Scientist: The target is a cyclic nucleotide-binding domain-containing protein from Acetobacter malorum, possibly just one domain of it. The site is a largely hydrophobic surface of strands, loops and helix, edged with charges, and the binder is a 91-residue helical minibinder.

The target sequence is MFSALRLFDGVSKREKRVLLSSVKKTMFAPGVILFKKNDKPKNLWIVFDGIIHLRSPHPEKKENITVMSMITGDFLLPAAVVTRQPYLLEAYCASAATMLQIDANIIDVLCSLHSSFAAEAQ

The starting binder is PSEEELERDLERAAAAIGRRLREKKAAAVAALRDPRLRAQLRRLGEAVERGDEAEIRRVLRTMSNRTLFLVAEMEANDVFPFVIEVLKEQQ

The predicted pose of the binder on its target:
């Protein structure tokens, strides 16, 4: 599975510049839903500050089950972004949160360039 | 925010990502002290590597809800391959 940490560790100066031009730092109030279950990923989300709950609907109750709590340094379901699959969980701001967001299309480009570059170097 | 500020923020995030990954790996290693979990994860990892879908389902059926959430957490945190490598080294 590809991770953004690997992107930082092997990224060329050109790739870093592309990443920097694409990242946004955004603050969110408690209670905001960053994405819902079955949404198509638009961003790679990294928690900069705060607490995000990854939640799923309870099969029998009209409530959500918190599956995981994400904190500073955590990605929000990065596998869905890399594989271009719908989110299986919703992301809920359990506190006021500051997030870094990177356009998912840029991640596709960076992953493609990184793999091609590494393959050429053998 | 300025490009310089975003670059500093990304560097801080990268450091935090590294710390969290180390913490997640340490927690996973600690969970592996449970011999039943080790056996289940070893069996699961082998089935996944060879693509044996029937065996994957059989192993998952042996897991409690708590164990299933732990495995899902390892997958979501991108530490499952690390866990499998640790289990191979402990043999």
């Amino acid at each position: 599975m590809f991770s953004a940490l690997r992107l930082f560790d092997g990224v060329s100066k050109r790739e870093k510049r592309v990443l920097l031009s694409s990242v946004k730092k955004t603050m969110f109030a408690p209670g905001v839903i960053l994405f819902k279950k079955n949404d198509k990923p638009k961003n790679l989300w990294i928690v900069f500050d705060g607490i995000i709950h990854l939640r799923s609907p309870h099969p029998e109750k009209k409530e959500n089950i918190t599956v995981m709590s994400m904190i500073t340094g955590d990605f929000l379901l990065p596998a869905a972004v890399v594989t271009r699959q719908p989110y299986l969980l919703e992301a809920y701001c359990a506190s006021a949160a500051t997030m870094l967001q990177i356009d998912a299309n840029i991640i596709d480009v960076l992953c493609s360039l990184h793999s091609s570059f590494a393959a050429e170097a053998q | 925010p300025s490009e310089e500020e975003l670059e500093r923020d990304l560097e801080r995030a990268a450091a935090a990502i590294g710390r969290r990954l180390r913490e997640k790996k340490a927690a996973a290693v600690a969970a592996l002290r449970d011999p039943r979990l080790r056996a289940q994860l070893r069996r699961l990892g082998e089935a996944v590597e060879r693509g044996d879908e029937a065996e994957i389902r059989r192993v998952l059926r042996t897991m409690s809800n708590r164990t299933l959430f732990l495995v899902a957490e390892m997958e979501a945190n991108d530490v499952f391959p690390f866990v499998i490598e640790v289990l191979k080294e402990q043999q």

Colleague: Binder helix 1 makes most of the starting contacts, running from target Lys16 past Phe8 to Asp74. Every structure and outcome here is computed, and none has been confirmed by experiment.

Scientist: Does predicted binding rise after L6Y/D78Q?

Colleague: No, it falls. Binder Leu6, in helix 1, rests against target Val23, whereas tyrosine hydrogen-bonds to that residue's backbone. In a binder loop, Gln78 loses the contact Asp78 has with target Met1. The binder also moves, breaking its Glu7 salt bridge to target Lys16, so the new hydrogen bond may not repay the losses.

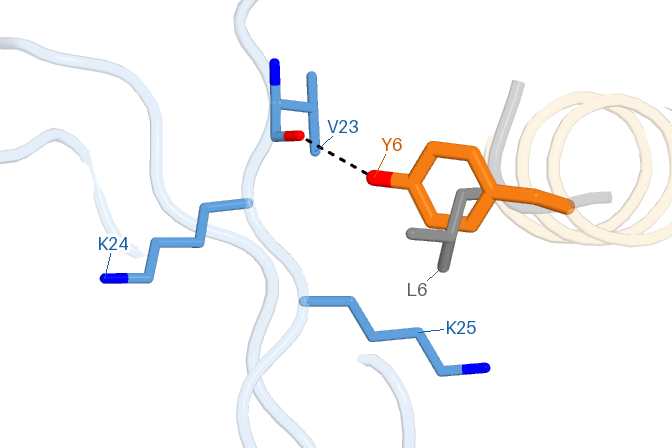
L6Y near target Val23, Lys24 and Lys25, with the old side chain gray, the new one orange and target residues blue. Only one of the repeated predictions is pictured each time, with dashes for its possible hydrogen bonds; a bond that most other predictions lack is treated as absent in the text.

Scientist: Assume E7A/L10H is introduced. Is binding predicted to drop?

Colleague: Yes, it's predicted to drop. Alanine removes the salt bridge to target Lys16. Binder Leu10 nestles among target Phe8, Leu20 and Val23, but the more polar histidine only grazes that patch as the binder shifts. Either loss could be responsible.

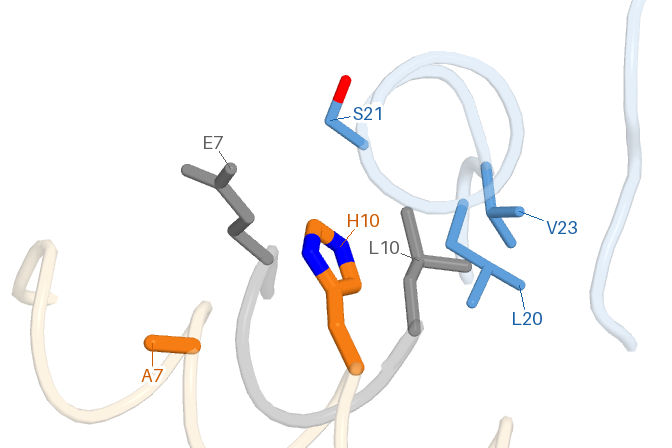
E7A/L10H, with target Leu20, Ser21 and Val23.

Scientist: Were the binder to carry L10F/K24I, how would it fare against the running best?

Colleague: It's predicted to fare far worse, with no reliable placement on the target. Phenylalanine may be too bulky for the space Leu10 fills, while isoleucine cannot keep the salt bridge from binder Lys24, farther along helix 1, to target Asp74.

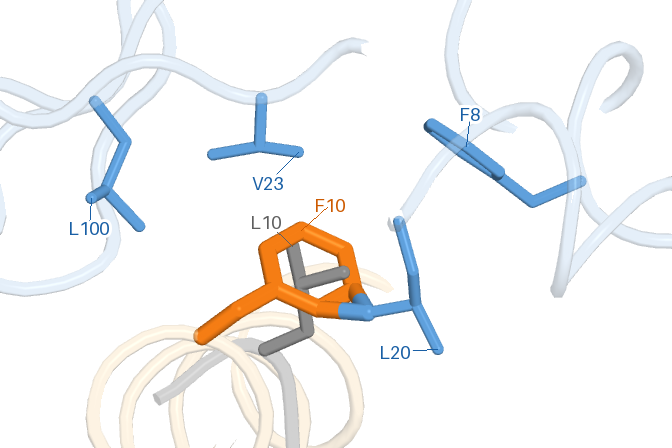
L10F beside target Phe8, Leu20, Val23 and Leu100.

Scientist: What verdict would you give L10Y/K24F?

Colleague: Very unfavourable; predicted binding goes far down, and the complex is again uncertain. This mutant also puts a ring at position 10 and removes the charge at 24, so I can't separate the two effects.

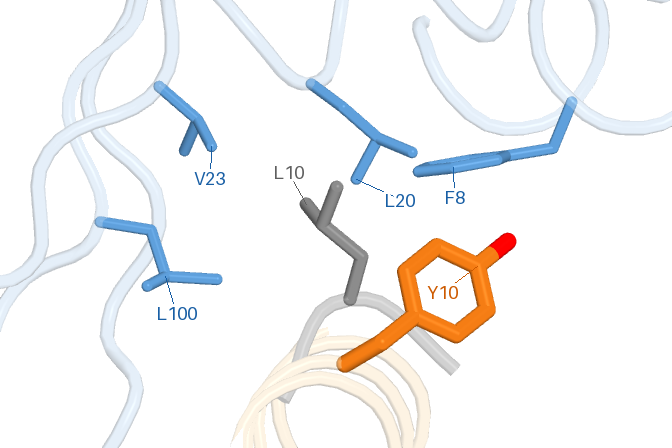
L10Y overlaid on the earlier complex, near target Phe8, Leu20 and Val23.

Scientist: How's binding affected by L10M/E11R?

Colleague: It isn't, really, in the prediction. Flexible, nonpolar methionine keeps leucine's contacts. Binder Glu11 only brushes target Lys16, whereas arginine reaches target Phe8 and pairs with target Asp9. But it also brings positive charge near Lys16, and the binder's Glu7 bridge disappears. Gains and losses may cancel, and the starting design remains the running best.

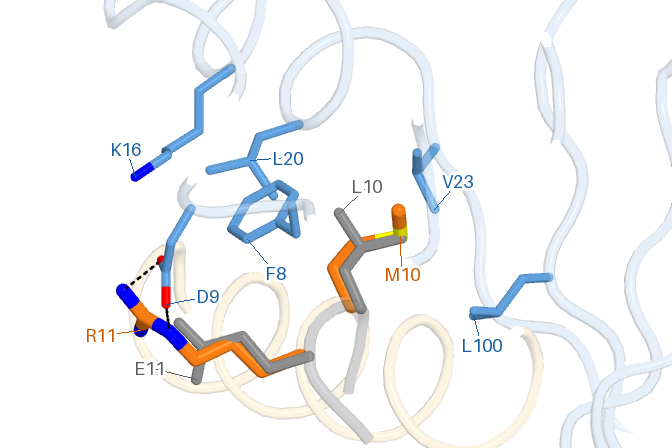
L10M/E11R among target Phe8, Asp9, Lys16, Leu20 and Val23.

Scientist: Does predicted binding rise after E5S/I17L?

Colleague: No, it falls sharply, and no convincing complex emerges. Binder Glu5 has no lasting target contact, but Ile17, midway along helix 1, fits against target Leu5, Ile46, Gly73 and Phe75. I suspect leucine's different branching fits poorly there, though the serine could contribute.

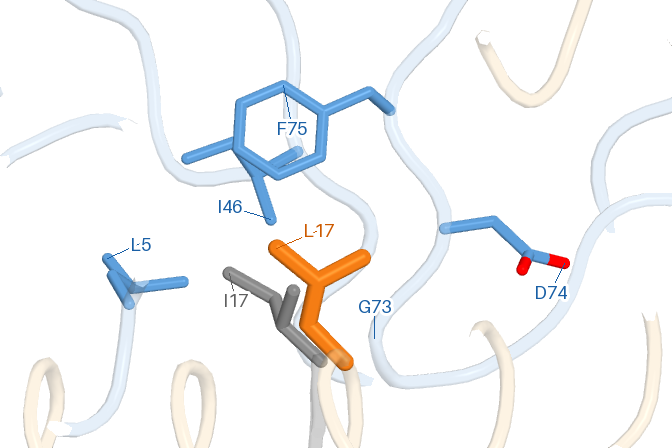
I17L beside target Leu5, Ile46, Gly73 and Phe75.

Scientist: Suppose we introduce A16R/F69Y. Is binding predicted to drop?

Colleague: Yes, steeply, with the binder's position left in doubt. Binder Ala16 sits against target Thr72, where a long arginine may not fit. Phe69, in binder helix 4, touches target Val67, and tyrosine adds a hydroxyl that would need room too.

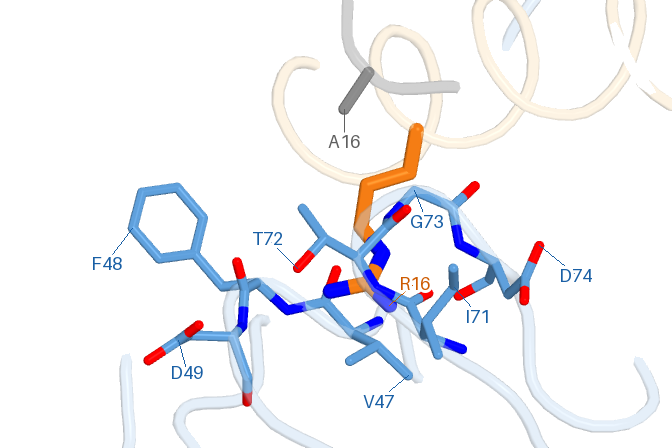
A16R overlaid on the earlier complex, near target Phe48, Asp49 and Thr72.

Scientist: How would K24Y/D78F fare against the running best?

Colleague: Much worse, by prediction, and without a dependable binding arrangement. Tyrosine gives up the bridge to target Asp74, and phenylalanine puts a large ring beside target Met1. Every mutant lacking binder Lys24 so far fares badly, which suggests its charge matters, although each has a second mutation.

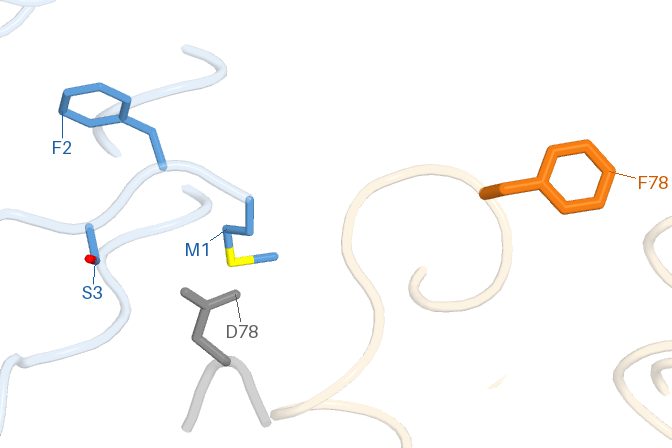
D78F overlaid on the earlier complex, near target Met1, Phe2 and Ser3.

Scientist: What's your verdict on E7Q/E73I?

Colleague: Unfavourable; predicted binding goes down. Glutamine keeps roughly the shape of binder Glu7 but loses its charge and its bridge to target Lys16, and the binder shifts. Position 73, in helix 4, only skims target Met68 with either side chain, so the lost charge pair is the likelier cause.

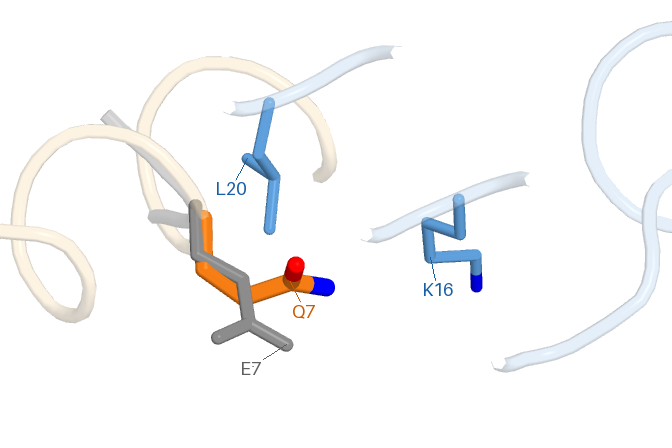
E7Q near target Lys16 and Leu20.

Scientist: How's binding affected by R12H/R20F?

Colleague: Very negatively in the prediction, which can't settle on a placement. In binder helix 1, Arg12 lies against target Phe48, while Arg20 lies along target Ile71 and Gly73 and pairs with Asp74. Histidine has less reach, and phenylalanine cannot form a salt bridge, so both may hurt.

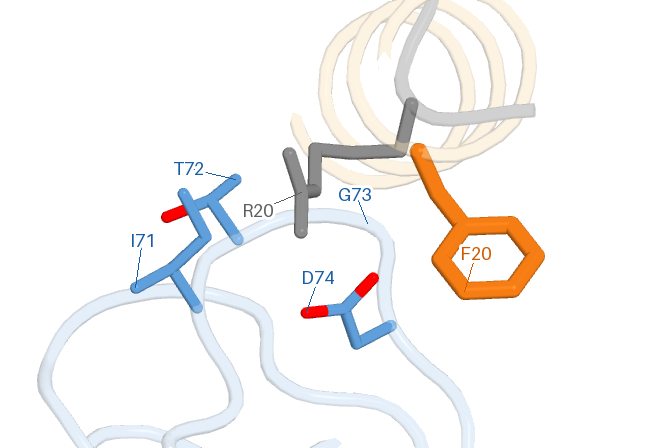
R20F overlaid on the earlier complex, beside target Ile71, Gly73 and Asp74.

Scientist: Does predicted binding rise after I17V/L21K?

Colleague: Yes, it rises, and this becomes the running best. Valine keeps isoleucine's branching near the backbone but is smaller. It holds on to target Gly73 and Phe75, exchanging Leu5 and Ile46 for Phe8. Binder Leu21 hardly reaches target Leu5, whereas lysine forms a salt bridge with target Asp9. The binder resettles, its Glu11 pairing with target Lys16 and its Phe80 meeting target Met68 and Leu77. Either mutation could drive the gain.

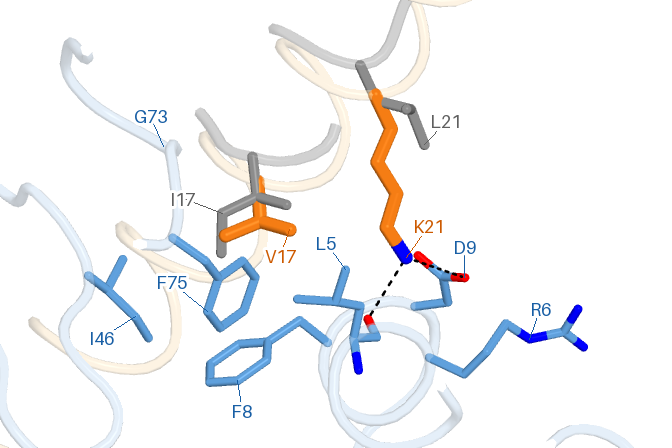
I17V/L21K, with target Leu5, Phe8, Asp9, Gly73 and Phe75.

Scientist: Assume A76L/N77E is added to that. Is binding predicted to drop?

Colleague: No, it's predicted to rise, so both are carried forward. Neither original loop residue touches the target consistently. Leu76 doesn't either, and Glu77 only brushes target Thr83 and Gln85. Binder Glu75 gains contact with target Ala79, while binder Gln91 loses target His58. These contacts don't really explain the improvement.

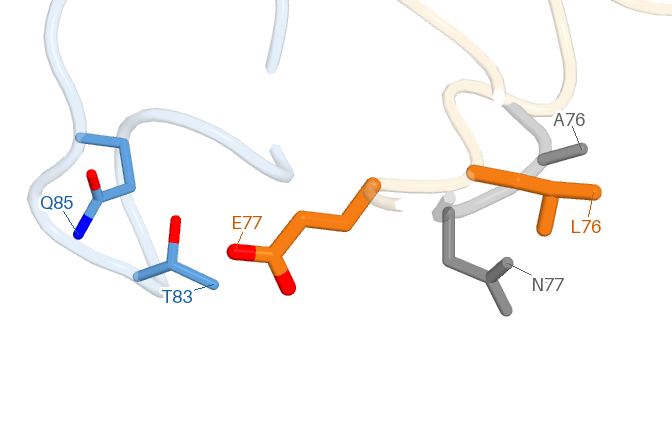
A76L/N77E near target Thr83 and Gln85.

Scientist: Were the binder to carry E11Q/I84A, how would it compare with the running best?

Colleague: It's expected to do far worse. Binder Glu11 has no persistent contact in the current running best, and glutamine only grazes target Lys16. Ile84, in binder helix 5, lies against target Leu88 and Leu89, but alanine scarcely reaches Leu88. The binder moves, and its Glu75 leaves target Leu77 and Ala79. Lost hydrophobic bulk at 84 seems the likelier cause.

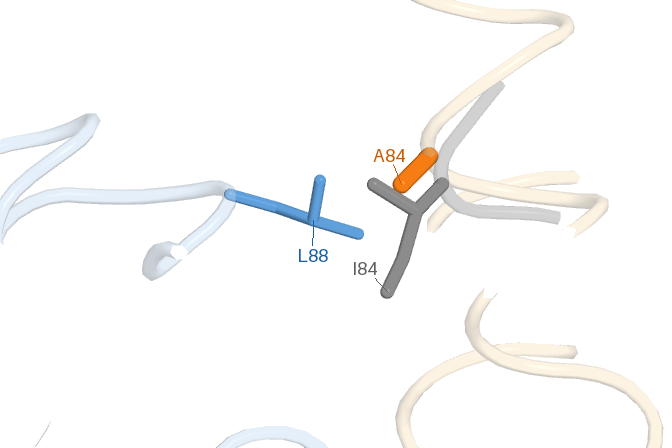
I84A beside target Leu88.

Scientist: What verdict would you give R20L/K88S?

Colleague: Strongly unfavourable; predicted binding plunges, and no trustworthy complex remains. Leucine cannot replace arginine's bridge to target Asp74. Binder Lys88, in helix 5, hydrogen-bonds to target Ser56 and lies against His58 and Ile65, despite the like charge of target Lys37 nearby. Serine is probably too short to do the same.

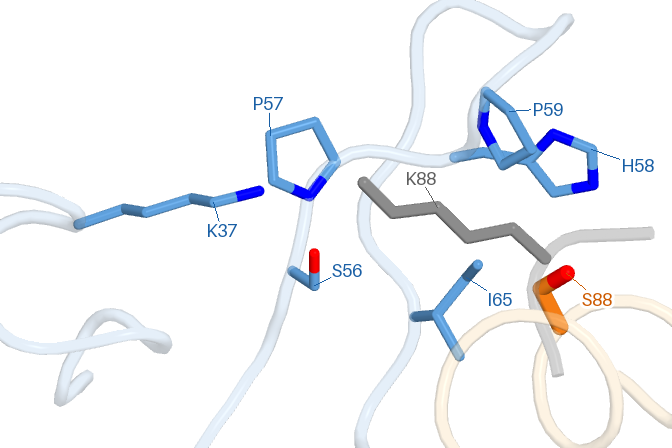
K88S near target Lys37, Ser56, His58 and Ile65.

Scientist: How's binding affected by A14G/R20G?

Colleague: Very negatively, as modelled, with the binder's location unresolved. Binder Ala14 has no stable contact in the running best, but losing Arg20 again removes a bridge to target Asp74 and the packing around it. Glycines may also loosen helix 1.

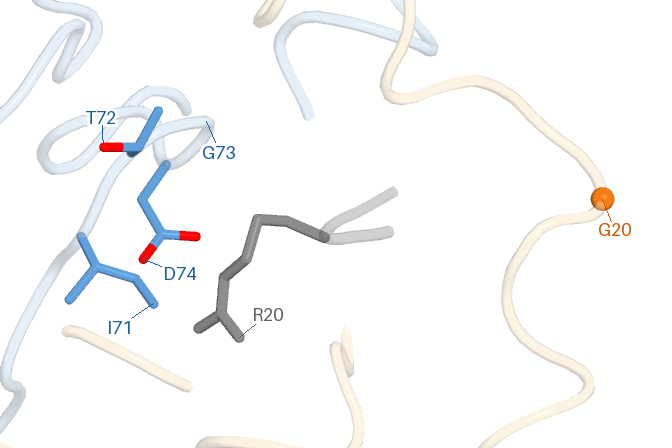
R20G overlaid on the earlier complex, beside target Ile71, Gly73 and Asp74.

Scientist: Does predicted binding rise after F69H/F80L?

Colleague: Yes, it rises, and both are kept. Histidine preserves binder Phe69's contact with target Val67 and adds a hydrogen bond to its backbone, which phenylalanine's ring cannot make. In helix 5, Phe80 touches target Met68, Leu77, Leu88 and Leu89, while leucine retains only Leu88. Binder Glu75 also loses target Leu77 and Ala79. The hydrogen bond may outweigh those losses, but neither mutation appears alone.

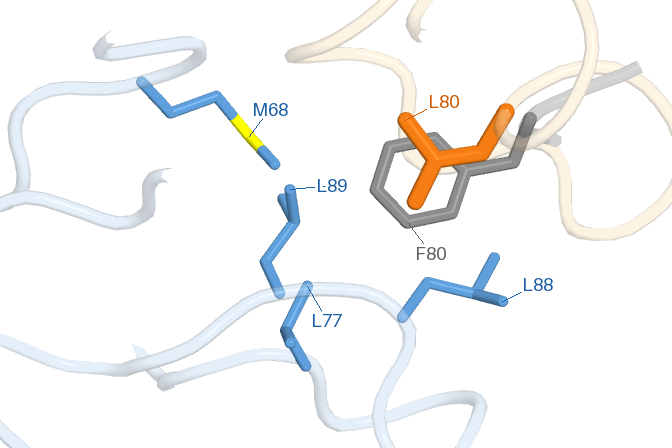
F80L near target Met68, Leu77, Leu88 and Leu89.

Scientist: Which design is best overall?

Colleague: That last mutant, which carries I17V/L21K/F69H/A76L/N77E/F80L. It's predicted to bind far better than the start, with a confidently modelled interface.

Its sequence is PSEEELERDLERAAAAVGRRKREKKAAAVAALRDPRLRAQLRRLGEAVERGDEAEIRRVLRTMSNRTLHLVAEMELEDVLPFVIEVLKEQQ

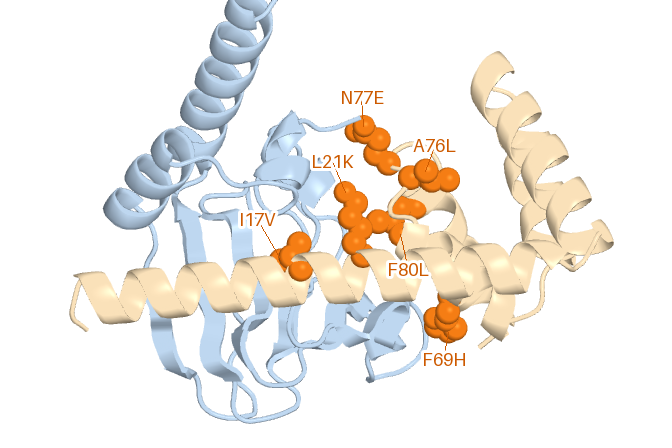
The whole final complex, with the target pale blue, the binder pale orange and side chains that differ from the start as orange spheres.

Scientist: So what does this target want from a binder?

Colleague: The predictions favour a hydrophobic face on helix 1, bordered by complementary charges. That means leucine or methionine at binder position 10, facing target Phe8 and Leu20, a small Ala16 against target Thr72, and valine or isoleucine at 17, against target Phe75. Around them, binder Glu7 pairs with target Lys16, Lys21 with target Asp9, and Arg20 and Lys24 with target Asp74.

Beyond that helix, they favour histidine at 69 for the backbone of target Val67, hydrophobic Leu80 and Ile84 against target Leu88 and Leu89, and a long Lys88 reaching target Ser56.

They argue against rings at 10, leucine at 17, arginine at 16, short side chains at 84 or 88, and removing the charges at 7, 20 or 24. Since the mutations all come in pairs, each single-position preference remains an inference.